# Nanobody recognition of a MaoC-like domain-containing protein

The target is a MaoC-like domain-containing protein from Actinomycetes.

Target sequence: MPRAFEDFRIGDVFDLGARKVTHEEIVRFAREYDPQPRHLGGGDLIASGWHVTAMFMRLYADEVLRHADAEVSPGVDELRWLRPVRPGDVLTGRVTVLGAAASLTRPDCGVLQQRGEFLDQEDRPVMRVVLYGLMRRRGS

Starting nanobody, numbered sequentially along the chain: QVQLQESGGGLVQAGGSLRLSCVASGRVYDDTLFVWFRQAPGKERKFVAAIDPEETKYAESVKGRFTISRDNAKNTVHLQMNSLKPEDTAVYYCHSFNADLYRMYWGKGTQVTVSS

Backbone model:
Amino acid sequence: MPRAFEDFRIGDVFDLGARKVTHEEIVRFAREYDPQPRHLGGGDLIASGWHVTAMFMRLYADEVLRHADAEVSPGVDELRWLRPVRPGDVLTGRVTVLGAAASLTRPDCGVLQQRGEFLDQEDRPVMRVVLYGLMRRRGS
Amino acid sequence: QVQLQESGGGLVQAGGSLRLSCVASGRVYDDTLFVWFRQAPGKERKFVAAIDPEETKYAESVKGRFTISRDNAKNTVHLQMNSLKPEDTAVYYCHSFNADLYRMYWGKGTQVTVSS
């Protein structure tokens, strides 16, 4: 049963699970979207920040949005890439609800303000973002 | 541009009371959500209390002891903290969020220290 806006509470924490990063996916993403030598294997290979963000978005979609009555997101704030991500790293996703408020311009929805984070296998932050989600209100 | 300025922190004995204030300057709409968070050393920021025009909300650890209120005329949000415990020791941050503008702000925080 999908969550409505009213089912999200300020302070809620969602564990998004973990995923391992492979050499092949780093190069594949970079070849299509961010073809810089550092992301293509010309030395110490690291993932594109946009790839790290996309990996996070996949976990968020699977663990939060798939179970929610959500509309198209209006955007994100304060995206930061804090540490390099390398082949073999294991990234764990987490979302914390920072705010939840009714929308006057979309009265059938409320807006969630969430902090998304990826942590590496040593529990160090590698990416943070503030996500906005429009969620349908119950009975809309 | 909104600026949030917290005040009212300090050192207090267990069982005592403090009243925190968060003064918002700039254009603040009535439907803005205000939230108090706190952060103990080495820990993550944790939710304490929130207020908007529809309701107030509290973390379980502070229910019955803390009260959030808003004075719209002064653009000020208060957190009345009673029956303070050493576990309440933290930096307290004011946060604002307006859902229709997708705008958020943080204050710089005020230290609360509760001695046993």
């Amino acid at each position: 049963m999908p969550r409505a806006f009213e089912d999200f509470r300020i302070g809620d924490v969602f564990d998004l699970g973990a995923r391992k990063v492979t050499h092949e996916e780093i190069v594949r993403f970079a070849r299509e979207y961010d073809p810089q030598p550092r992301h293509l294997g010309g030395g110490d290979l690291i993932a594109s920040g946009w790839h790290v963000t996309a990996m996070f978005m996949r976990l968020y979609a699977d663990e939060v949005l798939r179970h929610a009555d959500a509309e198209v997101s209006p955007g994100v704030d304060e995206l930061r890439w804090l540490r390099p991500v390398r082949p073999g790293d294991v990234l764990t996703g987490r979302v914390t609800v920072l705010g939840a408020a009714a929308s006057l311009t979309r009265p059938d929805c409320g807006v969630l303000q969430q902090r998304g984070e990826f942590l590496d296998q040593e529990d160090r932050p590698v990416m943070r973002v503030v996500l906005y989600g429009l969620m349908r209100r119950r009975g809309s | 541009q909104v600026q949030l300025q917290e005040s009212g922190g300090g050192l207090v004995q267990a069982g005592g009371s403090l009243r925190l204030s968060c003064v918002a300057s700039g254009r603040v709409y009535d439907d803005t959500l205000f939230v108090w968070f706190r952060q103990a050393p080495g820990k993550e920021r944790k939710f304490v209390a929130a207020i908007d025009p529809e309701e107030t909300k509290y973390a379980e650890s502070v229910k019955g002891r803390f009260t959030i209120s808003r004075d719209n005329a002064k653009n000020t949000v208060h957190l009345q903290m009673n029956s303070l415990k050493p576990e309440d020791t933290a930096v307290y941050y004011c946060h604002s969020f307006n859902a229709d503008l997708y705008r958020m702000y943080w204050g710089k925080g005020t230290q609360v220290t509760v001695s046993s």

All structures and outcomes described here are computed predictions, not measurements.

## H95W+M104T

The model suggests that H95W+M104T leaves affinity far lower than before. In the starting binder's CDR3, His95 hydrogen-bonds to the target's Gln113, while Met104 lies against its Glu78, Gln113 and Val130. The mutant cannot be placed reliably, so its contacts are unknown. Both replacements alter the surroundings of Gln113, and either could be responsible.

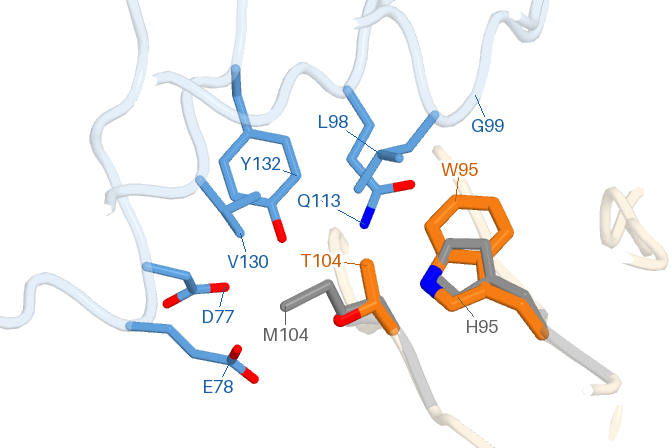
H95W+M104T laid onto the earlier pose near the target's Glu78, Leu98 and Gln113, with old side chains gray, new ones orange and target residues blue. The close-ups each come from a single predicted structure, whose polar contacts are dashed; the text follows the consensus of the predictions, so the two can differ.

## L33Y+E54D

For L33Y+E54D, predicted binding moves downward. Leu33 in CDR1 rests on the target's Ile10 and Gly99, and tyrosine extends this contact to Ala100 and Ala101. In CDR2, Glu54 only grazes the target's Ala102 and Arg137, and the shorter aspartate makes no lasting contact. The binder's Val35 also leaves Ile10, and its Glu44 approaches the target's like-charged Glu117, changes that may outweigh the wider aromatic contact.

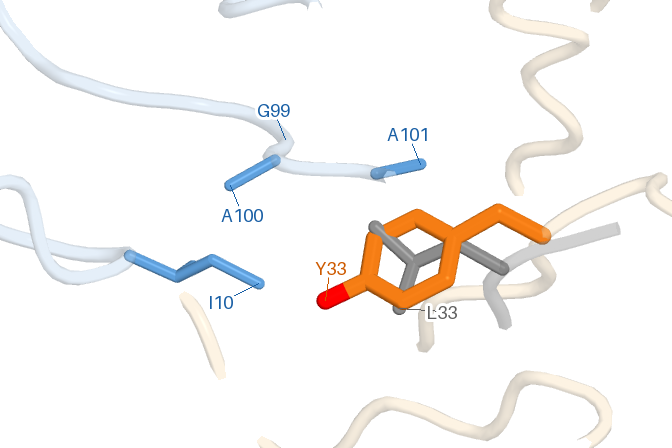
L33Y beside the target's Ile10, Gly99, Ala100 and Ala101.

## T32D+R103K

The T32D+R103K mutant is predicted to bind more strongly than the incumbent, the best design so far, and takes its place. Neither position 32 in CDR1 nor position 103 in CDR3 touches the target consistently, before or after. The contacts do not explain the gain.

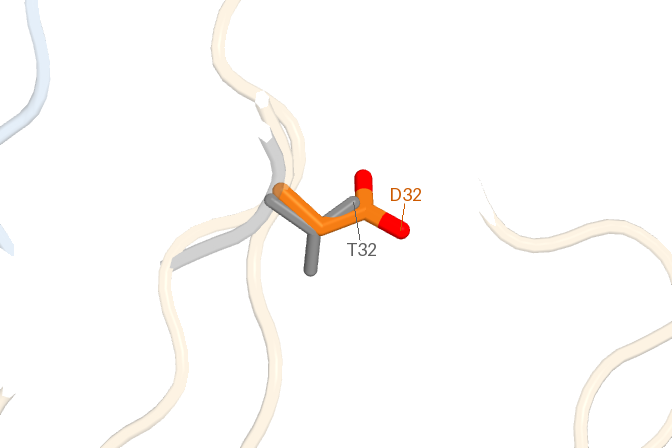
T32D, with no target residue close enough to be drawn.

## D31N+E55G

With D31N+E55G, computed affinity improves, and both replacements are carried forward. Asn31 in CDR1 lies against the target's Leu104, as aspartate did, and position 55 in CDR2 still has no regular partner. Nearby, the binder's Glu54 gains a salt bridge with the target's Arg137, and Leu33 reaches the target's Ala101. Removing two negative charges or loosening CDR2 may let these neighbors settle, though the replacements cannot be credited separately.

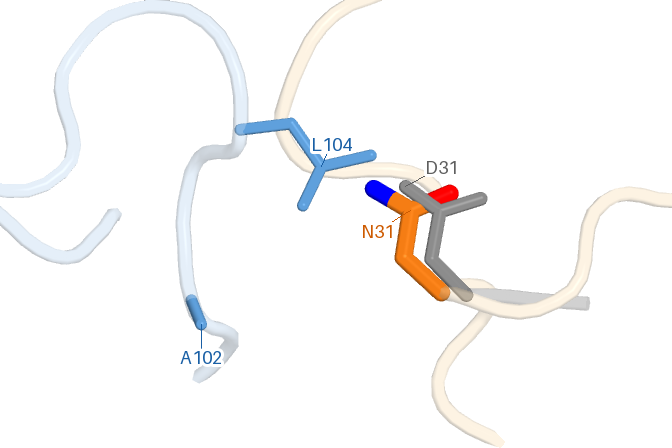
D31N near the target's Ala102 and Leu104.

## L33F+D100G

Modelling puts the affinity of L33F+D100G far below the incumbent's. In the incumbent, Asp100 of CDR3 hydrogen-bonds to the target's Ser103 and Thr105 and to the backbone of its Leu104 and Thr105. Glycine has no side chain to do this, while phenylalanine adds bulk where Leu33 meets the target's Ile10, Gly99 and Ala101. No dependable binding arrangement emerges to show which matters more.

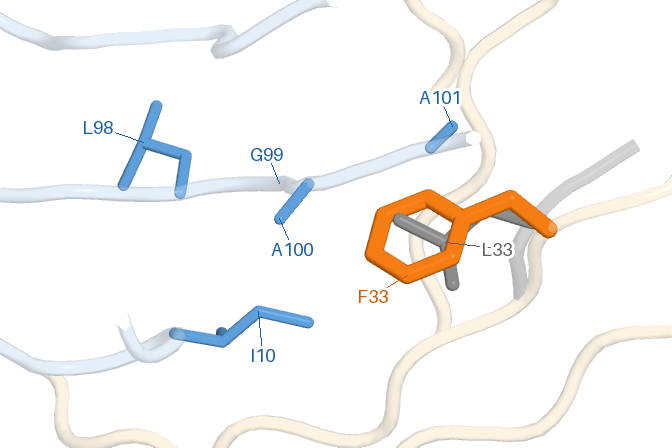
L33F laid onto the earlier pose, near the target's Ile10, Gly99 and Ala101.

## M104G

M104G shifts predicted binding upward and becomes the incumbent. Methionine's contacts with the target's Glu78, Gln113 and Val130 give way to a faint brush with Glu78, Gln113 and Tyr132. The binder's Leu33 loses the target's Ala101, but His95 gains contact with the target's Leu98, and Tyr102 forms a backbone hydrogen bond with its Tyr132. Removing the side chain plausibly lets CDR3 sit closer to the target's strands.

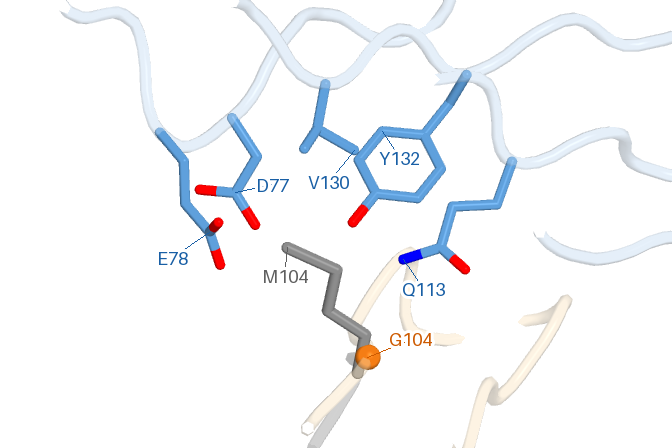
M104G near the target's Glu78, Gln113, Val130 and Tyr132.

## F97G+K103Y

The F97G+K103Y mutant is a weaker predicted binder than the incumbent. The ring of Phe97 in CDR3 covers the target's Gly99, Ala101, Val111, Gln113 and Tyr132, and Lys103 by now forms a salt bridge with the target's Asp77. Neither new residue holds a contact, and the nanobody binds in a different position. Losing both a nonpolar anchor and a charge pair probably undermines the original fit.

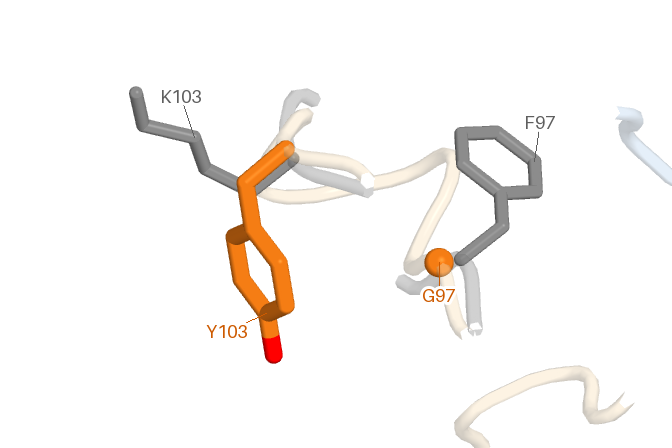
F97G+K103Y, with the old binder laid onto the new pose and no target residue close enough to be drawn.

## F97L+A99G

Computed affinity worsens sharply with F97L+A99G. Leu97 keeps most of the ring's partners and adds the target's Ala100, but loses its Val111. The binder's Ala99 rested on Ala101 and Val111, which glycine only skims. Its Tyr102 also leaves the target's Leu134. Both replacements thin the nonpolar cover over Val111, a likely source of the loss.

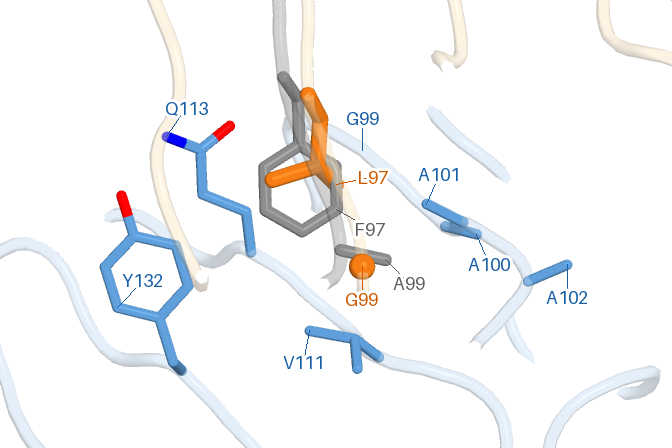
F97L+A99G near the target's Ala101, Val111, Gln113 and Tyr132.

## L33K

The model suggests that L33K leaves affinity much lower. Lysine still touches the target's Ile10 and gains a hydrogen bond to the backbone of its Ala100, but gives up Gly99. The salt bridge between the binder's Glu54 and the target's Arg137 also disappears. A backbone hydrogen bond may be poor compensation for placing a charge against this largely nonpolar patch.

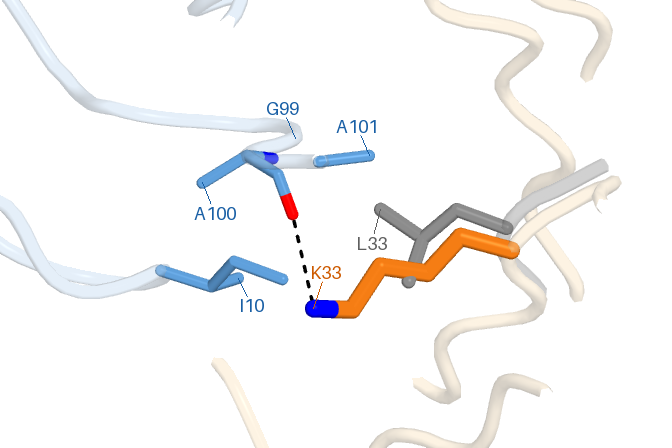
L33K beside the target's Ile10, Gly99 and Ala100.

## A99S+D100V

Predicted binding falls steeply for A99S+D100V. The nanobody adopts another pose, in which neither new residue engages the target. Ala99's contact with the target's Ala101 and Val111 is gone, as are Asp100's hydrogen bonds to the target loop from Ser103 to Thr105. Valine's side chain cannot accept such bonds, although serine may share the blame.

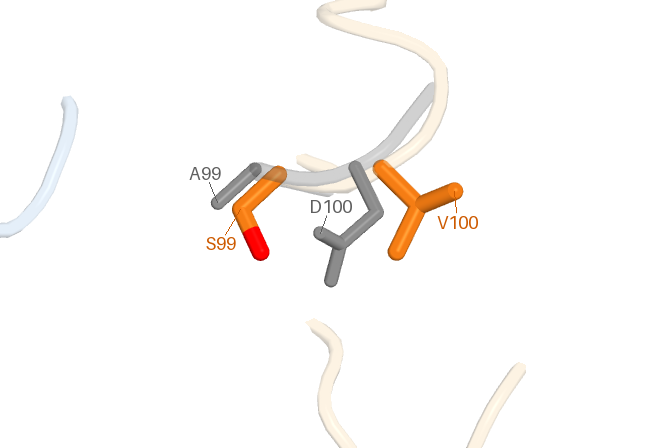
A99S+D100V, with the old binder laid onto the new pose and no target residue close enough to be drawn.

## E54S+Y102E

The E54S+Y102E mutant is expected to bind far more weakly than the incumbent. Serine cannot maintain Glu54's salt bridge with the target's Arg137. In CDR3, Tyr102 lies among the target's Pro74, Val111, Tyr132 and Leu134, whereas glutamate retains only Tyr132, including the backbone hydrogen bond. The loss could reflect the broken charge pair, a carboxylate in hydrophobic surroundings, or both.

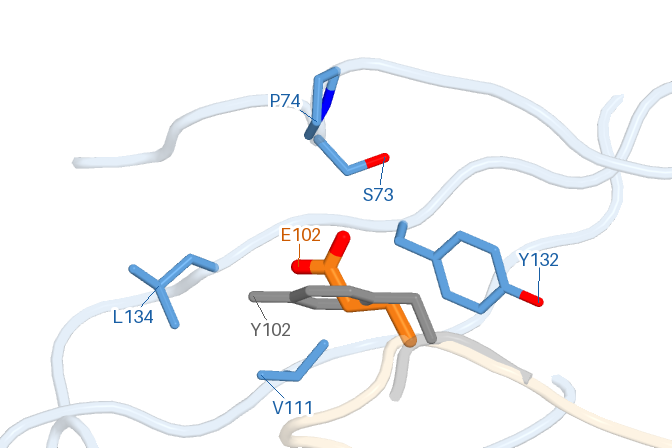
Y102E near the target's Pro74, Val111, Tyr132 and Leu134.

## D100E

Computed affinity is roughly maintained with D100E, and the incumbent keeps aspartate. Glutamate preserves the hydrogen bonds to the target's Thr105 and to the backbone of Leu104 and Thr105, but loses Ser103. This suggests that a carboxylate facing the loop's backbone matters more than its exact reach.

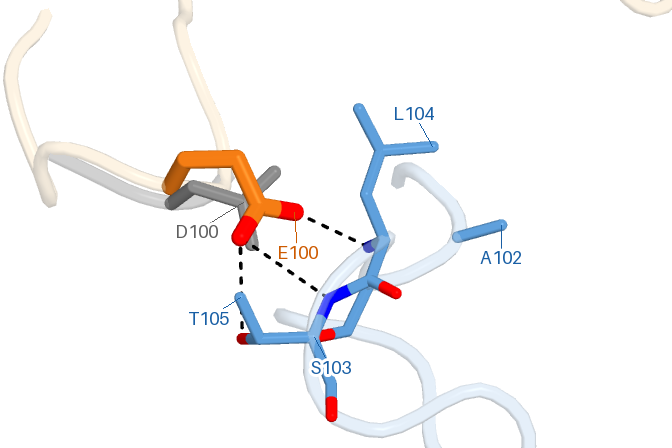
D100E beside the target's Ser103, Leu104 and Thr105.

## G104Q

In the model, G104Q leaves affinity lower than before. Where glycine makes only slight contact, glutamine hydrogen-bonds to the target's Glu78 and Gln113 and touches its Val130. Yet the binder's His95 loses the target's Leu98, Phe97 loses its Gly99, and Lys103 loses the bridge to its Asp77. Like methionine, a long side chain here seems to gain local contacts at its neighbors' expense.

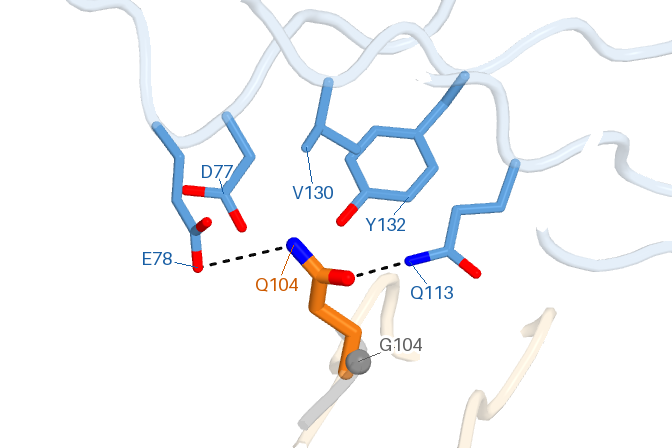
G104Q near the target's Asp77, Glu78, Gln113 and Val130.

## L33G+Y102R

For L33G+Y102R, predicted binding moves sharply downward. Glycine abandons Leu33's contacts with the target's Ile10 and Gly99. Arginine keeps the target's Pro74 and Tyr132, including the backbone hydrogen bond, but loses Val111 and Leu134. The binder's Lys103 also parts from the target's Asp77. As with glutamate, a charged residue at 102 appears to replace the ring poorly, though neither is tested alone.

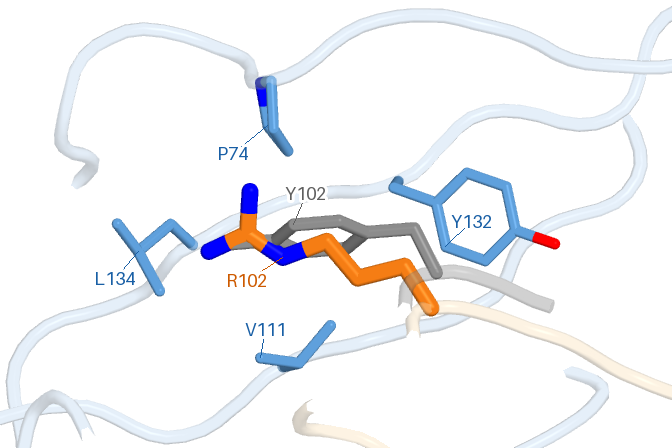
Y102R near the target's Pro74, Val111, Tyr132 and Leu134.

## H95M

The H95M mutant is a much weaker predicted binder than the incumbent. Methionine touches the target's Leu98 and Gln113 but loses histidine's hydrogen bond to Gln113, and the binder's Tyr102 slips off the target's Leu134. Filling the space is apparently not enough, and a compact polar ring may help hold CDR3 in register.

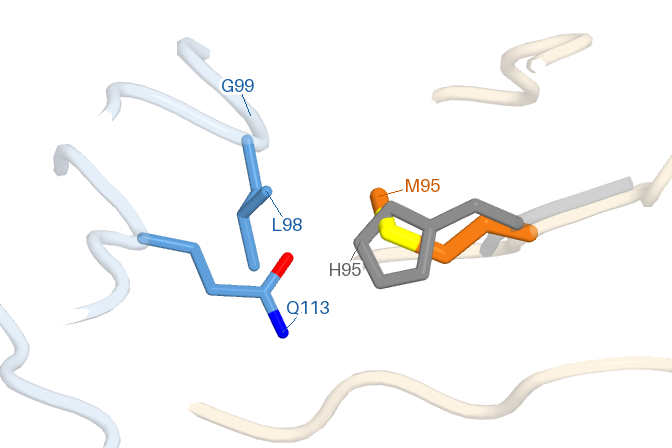
H95M beside the target's Leu98, Gly99 and Gln113.

## L33R+F97I

Computed affinity worsens greatly with L33R+F97I. Arg33 meets the target's Phe5, Ile10 and Ala100 but leaves Gly99, while Ile97 loses the target's Val111 and Tyr132. The binder's His95 and Tyr102 lose the target's Leu98 and Leu134, respectively. Framework Glu44 trades its salt bridge with the target's Arg94 for one with Arg128, close to the like-charged Glu117. Both replacements may disturb the nonpolar fit, with effects spreading across the interface.

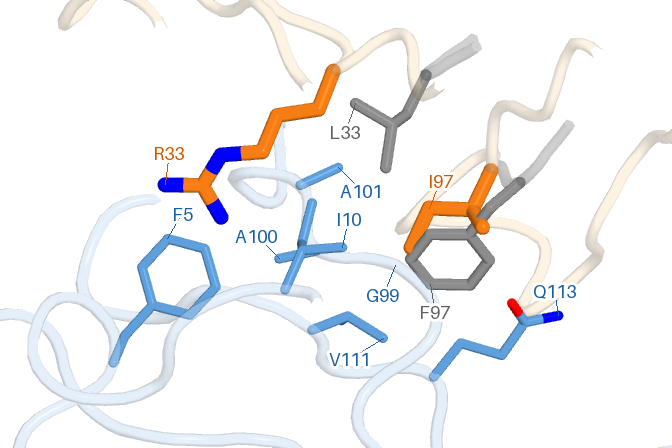
L33R+F97I near the target's Phe5, Ile10, Gly99, Val111 and Gln113.

## A99S

The model suggests that A99S alone leaves affinity far lower. Serine keeps alanine's contacts with the target's Ala101 and Val111 and adds a hydrogen bond to the backbone of its Ala102, so the contacts do not account for the drop. One possibility is that removing water from the hydroxyl costs more than the new bond returns.

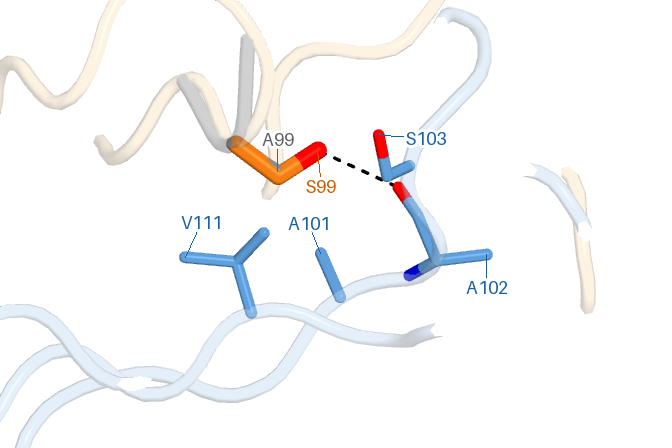
A99S beside the target's Ala101, Ala102 and Val111.

## The resulting design

The best design overall carries D31N+T32D+E55G+R103K+M104G. It is predicted to bind far better than the starting nanobody, and its interface is modelled with confidence.

Final sequence: QVQLQESGGGLVQAGGSLRLSCVASGRVYDNDLFVWFRQAPGKERKFVAAIDPEGTKYAESVKGRFTISRDNAKNTVHLQMNSLKPEDTAVYYCHSFNADLYKGYWGKGTQVTVSS

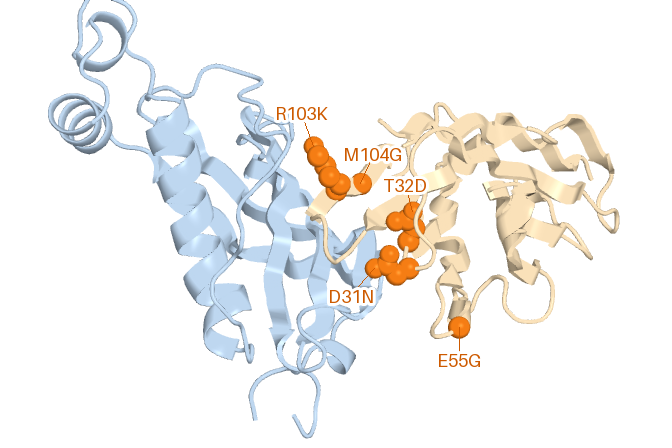
The final complex, with the target pale blue, the binder pale orange and side chains that differ from the start as orange spheres.

## What this target wants from a binder

The predictions favor nonpolar cover over the target's strands, supplied mainly by CDR3. The binder's Phe97 spans the target's surface from Gly99 to Tyr132, its Ala99 sets a methyl group against Ala101 and Val111, and its Tyr102 lies between Pro74 and Leu134. Beside them, the binder's Leu33, Val35 and Phe47 meet the target's Ile10, while its Phe37 and Trp106 meet Leu98.

The favored polar groups have specific partners: histidine at binder position 95 for the target's Gln113, and aspartate or glutamate at 100 for the loop at Leu104 and Thr105. The binder's Glu44, Glu54 and Lys103 pair with the target's Arg94, Arg137 and Asp77, respectively, although their individual worth is untested. At binder position 104, glycine is preferred to methionine or glutamine.

The predictions argue against lysine at binder position 33, methionine at 95 and serine at 99. Less directly, from paired replacements, they discourage other departures from Leu33, losing the rings at 97 and 102, and removing the carboxylate at 100. An added hydrogen bond is no guarantee of better predicted binding, especially when it costs neighboring residues their fit.